# Reading an antibody interface on YaaA

The binder, an antibody Fv, covers a patch of strands and adjoining loops on YaaA, an S4 domain-containing protein from Bacillota. None of these binders has been made or assayed, so all structures and binding effects are predictions.

Target: MTNEIKIDTEFIKLEQLLKLASIVDSGGIAKMIIQDELIKVNGEIETRRGRKLYPGDIVEYQGEIFFIK

Starting design: VH: QVQLVQSGAEVKKPGSSVKVSCKASGYDIEYYVHSWVRQAPGQGLEYLGYINLYKGEANYNEKFKGRVTITADKSTSTAYMELSSLRSEDTAVYYCARAYKRRGRLRGGTVWGQGTMVTVSS VL: DVVMTQSPLSLPVTLGQPASISCRSSQSLLDEDGDIFLNWFQQRPGQSPRRLIYKASSRDSGVPDRFSGSGSGTDFTLKISRVEAEDVGVYYCMQGLELPVTFGQGTKLEIK

Co-folded model of the target and the binder:
């Protein structure tokens, strides 16, 4: 299942994506799942909560795919 | 299960063309980059190009000078690579791979097809 | 084009011993965000390539911890702490920072 996430800025940070997609309600929870290596960005484990995501980037969490557009 | 399955081996005459298919399953090919790489017998890997179906763009290694065309069909979940004006040095195994692109740069293939042997002989 | 140079090109090794493979790029593989666009691939005999290492040092899922990658800038190393029979094959470094994508020549690892 691929979820398209539209942004109107140049980029969005990974932690902001998790809140925008309603995966988490708080930055604390976002920090935990990112630092626990539960997130892949473009096929690579990402542990930086401030990782910039640009249009075309793909984020994977628990079998869900988020495509930035 | 995510996988790429390529079409079968081909034997071709010099001067002809070959079109190799790469069928994806387990994901939507629109959102990923699909690259093509070849390997002549006993030799290393050589990049041919990629397609980004979502952006509608393709990139080609200039070494092939317009002999390579890479396309994809979302409705059949299949990517294609066509190589024209075949020569004996084009004899190789051709691989497709799912890759990622970020700001004009490629992150390498996490899923590979099984390879397609193309033999060019007279 | 970015030239990727591997050494050695042939690497006979005794089971259980360490192995080390060098890769040098003709330019830095570091991007503006601090990401390193250097991958290591393994190709076992008769098989497709398999990504082992991304970003120079990060192991891909399912890759044994005896494989490690290191390096920065233009000089990179893949190490196998204790070679096993299943490690036989050809190892390639790859860069994706500048198109066209380019690979090293390959290093053939064999059990002697």
């Amino acid at each position: 299942m691929t979820n398209e996430i539209k942004i109107d800025t140049e980029f969005i940070k990974l932690e902001q994506l998790l809140k925008l997609a309603s995966i988490v309600d708080s930055g604390g929870i976002a920090k935990m799942i990112i630092q626990d290596e539960l997130i892949k960005v473009n096929g690579e484990i990402e542990t930086r909560r401030g990782r910039k995501l640009y249009p075309g980037d793909i984020v994977e969490y628990q079998g869900e795919i988020f495509f930035i557009k | 299960q995510v996988q790429l399955v390529q079409s079968g081996a081909e034997v071709k005459k010099p001067g002809s063309s070959v079109k190799v298919s790469c069928k994806a399953s387990g994901y939507d090919i629109e959102y990923y980059v699909h690259s093509w790489v070849r390997q002549a017998p006993g030799q290393g890997l050589e990049y041919l190009g990629y397609i980004n179906l979502y952006k509608g763009e393709a990139n080609y290694n200039e070494k092939f000078k317009g002999r390579v065309t890479i396309t994809a069909d979302k409705s059949t979940s299949t990517a294609y690579m066509e190589l024209s004006s075949l020569r004996s040095e084009d004899t190789a195994v051709y691989y497709c791979a799912r890759a990622y692109k970020r700001r004009g740069r490629l992150r390498g293939g996490t899923v590979w097809g099984q390879g397609t042997m193309v033999t060019v002989s007279s | 084009d970015v030239v990727m140079t591997q050494s050695p090109l042939s690497l006979p090794v005794t089971l259980g011993q360490p192995a080390s493979i060098s890769c040098r790029s003709s330019q830095s593989l570091l991007d503006e965000d601090g990401d390193i666009f250097l991958n290591w691939f393994q190709q076992r005999p008769g098989q497709s390539p398999r990504r082992l290492i991304y970003k120079a040092s990060s192991r891909d899922s399912g890759v044994p911890d005896r494989f490690s990658g290191s390096g920065s800038g233009t000089d990179f190393t893949l190490k196998i702490s204790r070679v096993e029979a299943e490690d036989v094959g050809v190892y390639y470094c790859m860069q994706g920072l500048e198109l066209p994508v380019t690979f090293g020549q390959g290093t053939k690892l064999e059990i002697k």

H: and L: mark the binder's heavy and light chains, and unprefixed residues belong to the target. Numbering is sequential along each chain. Each mutant is compared with the working design, the best so far.

## The heavy-chain loops around Ile58

H:Tyr32, in CDR-H1, rests against Ile58 on a target strand. Does the H:Tyr32→Asn mutant lose or gain affinity?

Prediction: It loses a great deal. No reliable bound pose emerges, perhaps because a short, polar amide covers isoleucine poorly.

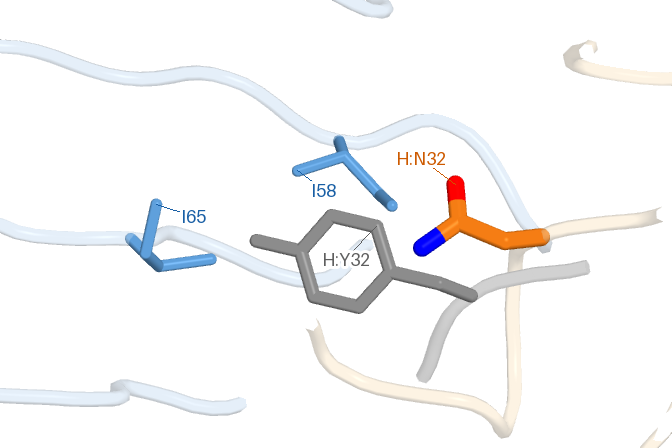
H:Tyr32→Asn near Ile58 and Ile65, with the old side chain gray, the new one orange and target residues blue. Dashes in these pictures mark polar contacts in a single prediction; the description keeps to bonds found in a majority of the models.

H:Tyr100, in CDR-H3, spans Ile58 and the loop residues Asn42 and Gly43. Does H:Tyr100→Leu leave affinity intact?

Prediction: No, affinity drops steeply. The binder's placement becomes uncertain. Branched leucine probably cannot lie across loop and strand as a flat ring does.

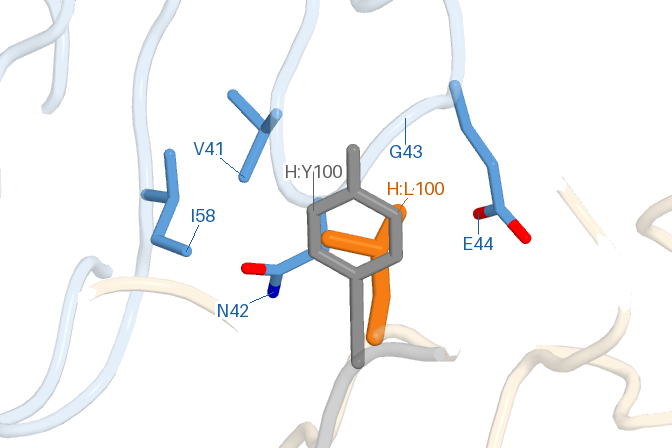
H:Tyr100→Leu overlaid on the earlier pose, near Asn42, Gly43 and Ile58.

H:Tyr32→Pro replaces the CDR-H1 ring on Ile58. Does this mutant bind more tightly than the working design?

Prediction: No, far less tightly. There is no convincing pose. Proline lacks the aromatic surface and may also distort the loop.

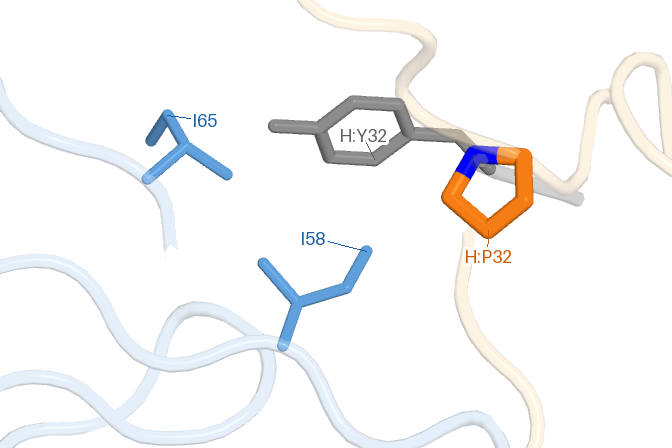
H:Tyr32→Pro overlaid on the earlier pose, beside Ile58 and Ile65.

H:Lys101, in CDR-H3, only grazes Gly56 and Asp57. Does H:Lys101→Ala improve binding?

Prediction: Yes, it is an improvement, and the edit joins the working design. Alanine makes no lasting target contact, so contacts do not explain the gain. Shedding a long, charged side chain may help the loop settle.

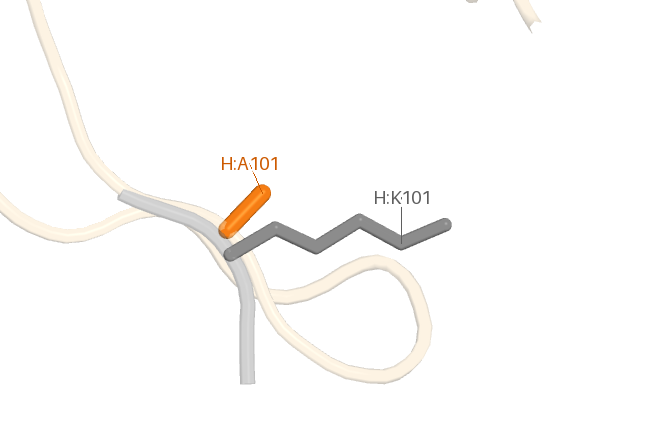
H:Lys101→Ala, with no target residue close enough to draw.

H:Tyr100→Lys puts a positive charge where the ring meets Asn42, Gly43 and Ile58. For binding, is this an improvement or a regression?

Prediction: A large regression. No dependable pose is found. A flexible, charged chain seems a poor match for this uncharged spot.

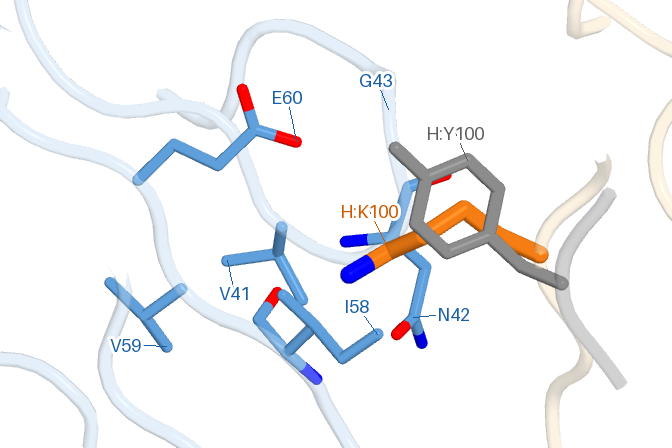
H:Tyr100→Lys overlaid on the earlier pose, near Asn42, Gly43, Ile58 and Glu60.

## The target loop from Asn42 to Ile45

L:Tyr54, a framework residue, lies against Glu44 and hydrogen-bonds to the Ile45 backbone. With L:Tyr54→Leu, would the complex be more or less stable?

Prediction: Much less stable. Leucine still touches Glu44 but has no hydroxyl for the hydrogen bond. L:Lys55 gains a salt bridge to Glu44, yet H:Arg107 stops packing there, and the hydrogen bonds from L:Asp33 to Arg48 and L:Arg51 to Gly43 disappear. The tyrosine probably helps position its neighbours.

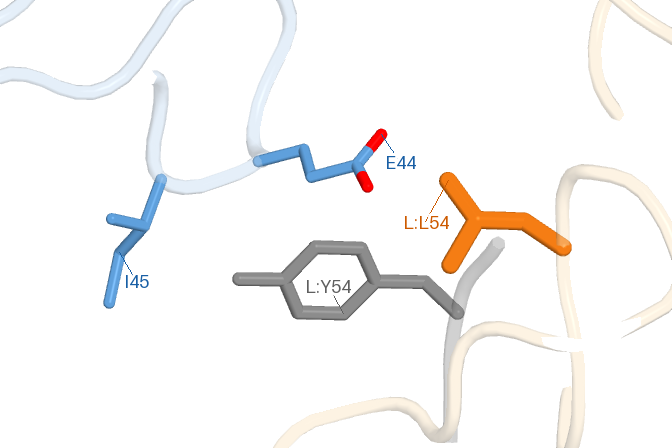
L:Tyr54→Leu beside Glu44 and Ile45.

H:Tyr100→Met swaps the ring over Asn42, Gly43 and Ile58 for a flexible hydrophobic chain. Is affinity lost or gained?

Prediction: Much of it is lost. Methionine reaches Asn42 and Ile58 but misses Gly43, while L:Asp35 loses a salt bridge to Arg51 and sits near the like-charged Glu46. Hydrophobicity alone appears insufficient.

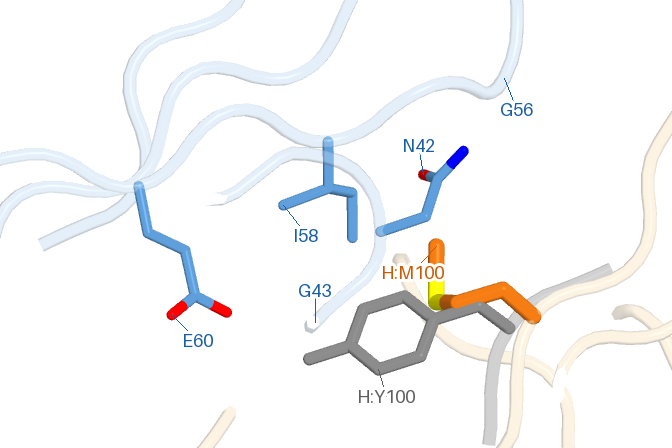
H:Tyr100→Met among Asn42, Gly43 and Ile58.

H:Tyr100→Ser offers the same patch a hydroxyl without a ring. Does affinity stay intact?

Prediction: No, it drops. Serine touches only Asn42, and H:Arg107 no longer packs against Glu44. Reduced coverage is the likely cost, though the contacts do not explain why serine suffers less than methionine.

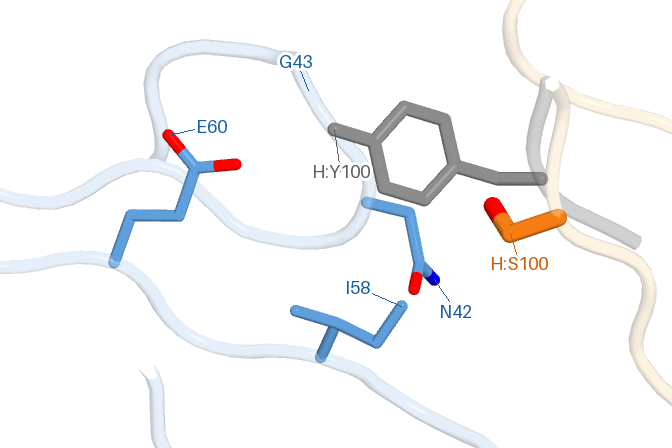
H:Tyr100→Ser with Asn42, Gly43, Ile58 and Glu60.

H:Tyr100→His sets a smaller aromatic ring on that patch. Does the mutant bind more tightly?

Prediction: No, less tightly. Histidine keeps Asn42 and Ile58 but not Gly43, suggesting that its ring only partly replaces tyrosine's.

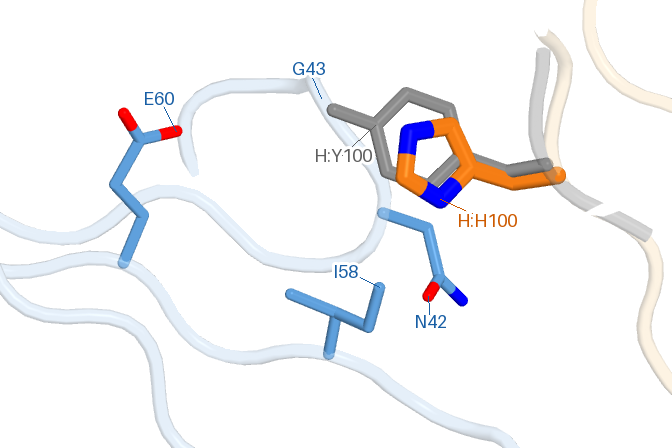
H:Tyr100→His near Asn42, Gly43, Ile58 and Glu60.

## The strand face and the Arg48 edge

H:Ile29, in CDR-H1, has no persistent contact with the target. Does H:Ile29→Phe represent an improvement in binding?

Prediction: Yes, and the edit is carried forward. Phenylalanine makes no persistent contact either, but neighbouring H:Asp28 now packs against Thr2 and hydrogen-bonds to its side chain and backbone. The bridge from L:Asp35 to Arg51 is lost. The larger residue may brace CDR-H1 in a shape that presents H:Asp28 to the target.

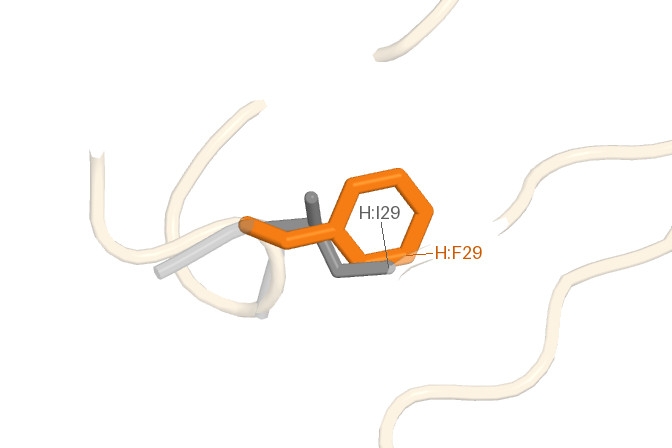
H:Ile29→Phe, with no target residue within drawing range.

H:Tyr100→Glu brings a negative charge to the ring's site on Asn42, Gly43 and Ile58. Does binding improve or regress?

Prediction: It regresses badly. Glutamate retains only Asn42, H:Tyr54 loses contact with Gly56, and L:Asp35 comes near Glu46. A carboxylate is probably costly to shield from water here.

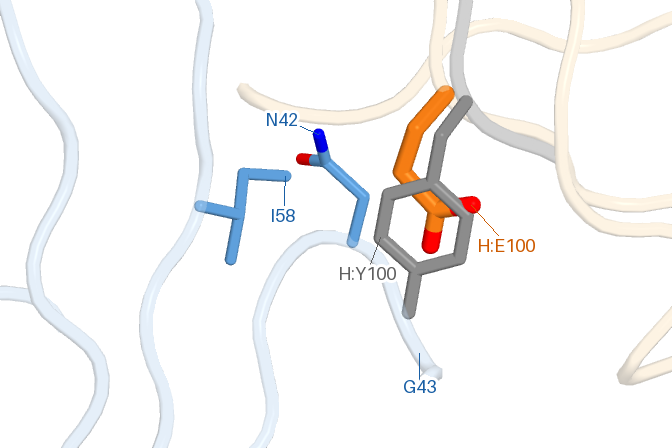
H:Tyr100→Glu beside Asn42, Gly43 and Ile58.

L:Asp35, in CDR-L1, forms a salt bridge with Arg48 in a target loop. Would L:Asp35→Thr make the complex more or less stable?

Prediction: Less stable. Neutral threonine merely brushes Arg48, so the missing charge pair is the likely cause.

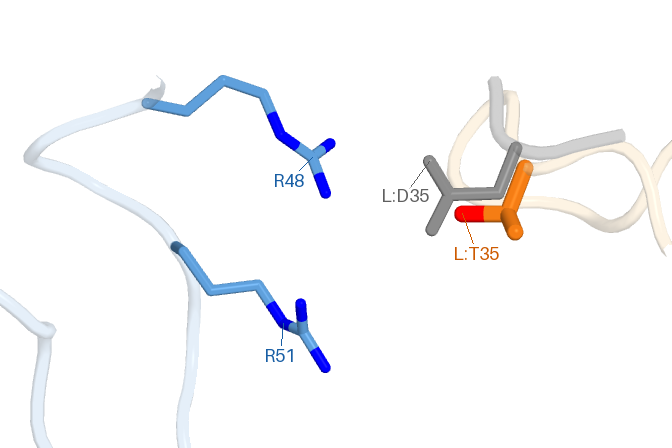
L:Asp35→Thr with Arg48 and Arg51.

H:Tyr32→Met exchanges the ring on Ile58 for a nonpolar chain. Does the mutant lose or gain affinity?

Prediction: It loses heavily. Methionine still touches Ile58, so contact alone does not explain the result. The ring's shape and rigidity may be what matter.

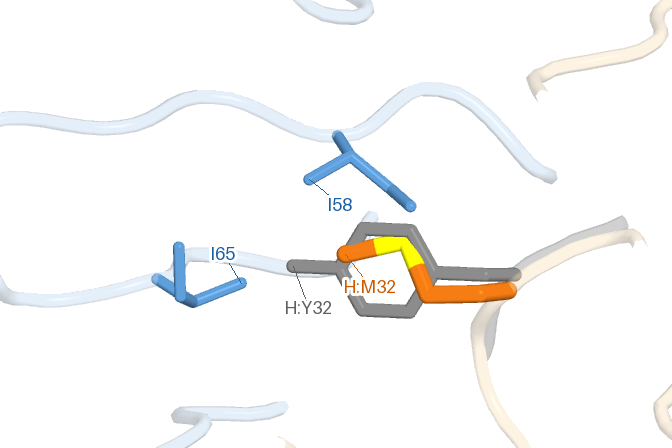
H:Tyr32→Met next to Ile58 and Ile65.

H:Tyr31, in CDR-H1, covers the strand residues Thr2, Glu4 and Phe67 and hydrogen-bonds to Glu4. Does H:Tyr31→Ile preserve affinity?

Prediction: No, affinity falls. Isoleucine meets Ile58 and Phe67 but gives up Thr2 and Glu4, and H:Asp28 loses its bond to the Thr2 backbone. These losses apparently outweigh relief of a like-charge approach between H:Glu30 and Glu4.

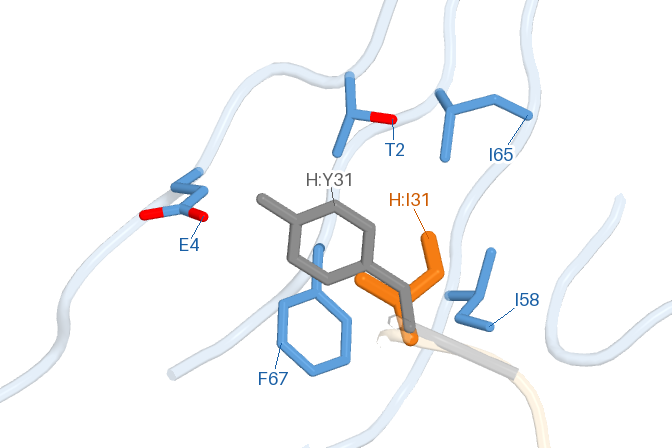
H:Tyr31→Ile among Thr2, Glu4, Ile58 and Phe67.

H:Tyr100→Arg replaces the ring across Asn42, Gly43 and Ile58 with a chain ending in a flat, charged group. Is binding tighter?

Prediction: No, it is far weaker. The binder cannot be placed with confidence. As with lysine, charge and flexibility probably suit this site poorly.

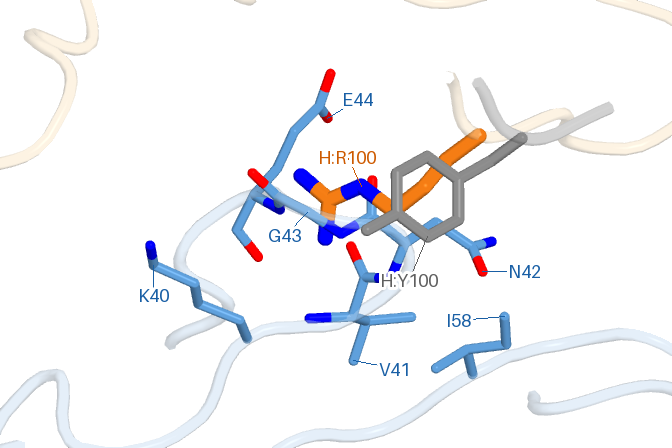
H:Tyr100→Arg overlaid on the earlier pose, near Lys40, Asn42, Gly43 and Ile58.

## The loop arginines, Arg51 and Arg48

H:Arg102, in CDR-H3, leans on the target's Tyr54 and forms a salt bridge with Asp57, while lying close to the like-charged Arg51. Does H:Arg102→Asp improve binding?

Prediction: Yes, it does, and the working design takes the edit. Aspartate pairs with Arg51, although it loses the Tyr54 contact and now has a like charge nearby in Asp57. Complementing Arg51 seems to matter more than complementing Asp57.

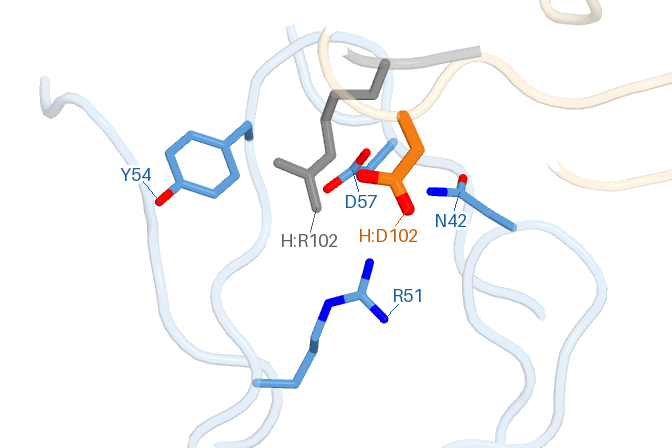
H:Arg102→Asp with the target's Arg51, Tyr54 and Asp57.

L:Asp33, in CDR-L1, hydrogen-bonds to Arg48 through its own backbone. In binding terms, is L:Asp33→Glu an improvement or a regression?

Prediction: Neither; it performs about on par, and the working design keeps aspartate. Glutamate retains the backbone bond and adds a salt bridge to Arg48, while L:Tyr54 stops packing against Ile45. The two changes may cancel.

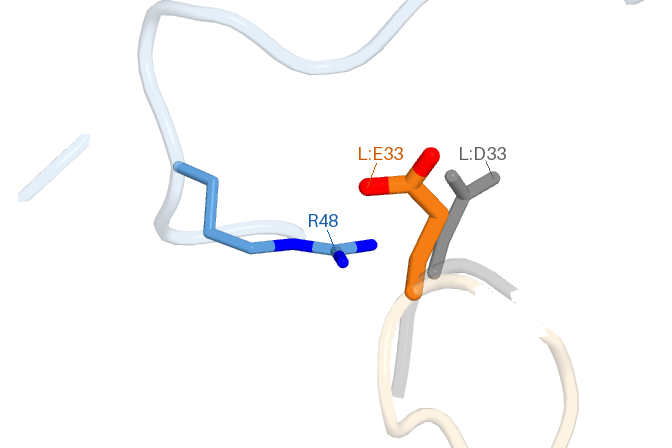
L:Asp33→Glu beside Arg48.

## The whole interface

The best design overall is H:Ile29→Phe + H:Lys101→Ala + H:Arg102→Asp. Its interface is modelled with confidence, and it is predicted to bind far better than the start.

Final design: VH: QVQLVQSGAEVKKPGSSVKVSCKASGYDFEYYVHSWVRQAPGQGLEYLGYINLYKGEANYNEKFKGRVTITADKSTSTAYMELSSLRSEDTAVYYCARAYADRGRLRGGTVWGQGTMVTVSS VL: DVVMTQSPLSLPVTLGQPASISCRSSQSLLDEDGDIFLNWFQQRPGQSPRRLIYKASSRDSGVPDRFSGSGSGTDFTLKISRVEAEDVGVYYCMQGLELPVTFGQGTKLEIK

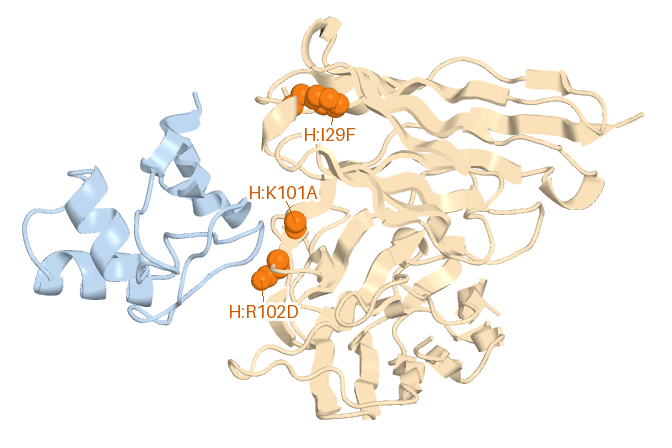
The final complex, with the target pale blue, the binder pale orange and side chains that differ from the start as orange spheres.

The predictions favor an interface carried by tyrosines: H:Tyr100 across Asn42, Gly43 and Ile58, H:Tyr32 on Ile58, L:Tyr54 along Glu44 and Ile45, and H:Tyr31 over Thr2, Glu4 and Phe67. Around them, they favor acids facing the target's arginines, with L:Asp35 at Arg48 and H:Asp102 at Arg51. They also prefer a small side chain at H:101 and an aromatic one at H:29, both probably acting through loop shape.

The edits to avoid, on these predictions, are those that neutralize L:Asp35, restore the long basic residues at H:101 and H:102, or replace any of these tyrosines, even with a hydrophobic side chain that keeps some of the same contacts.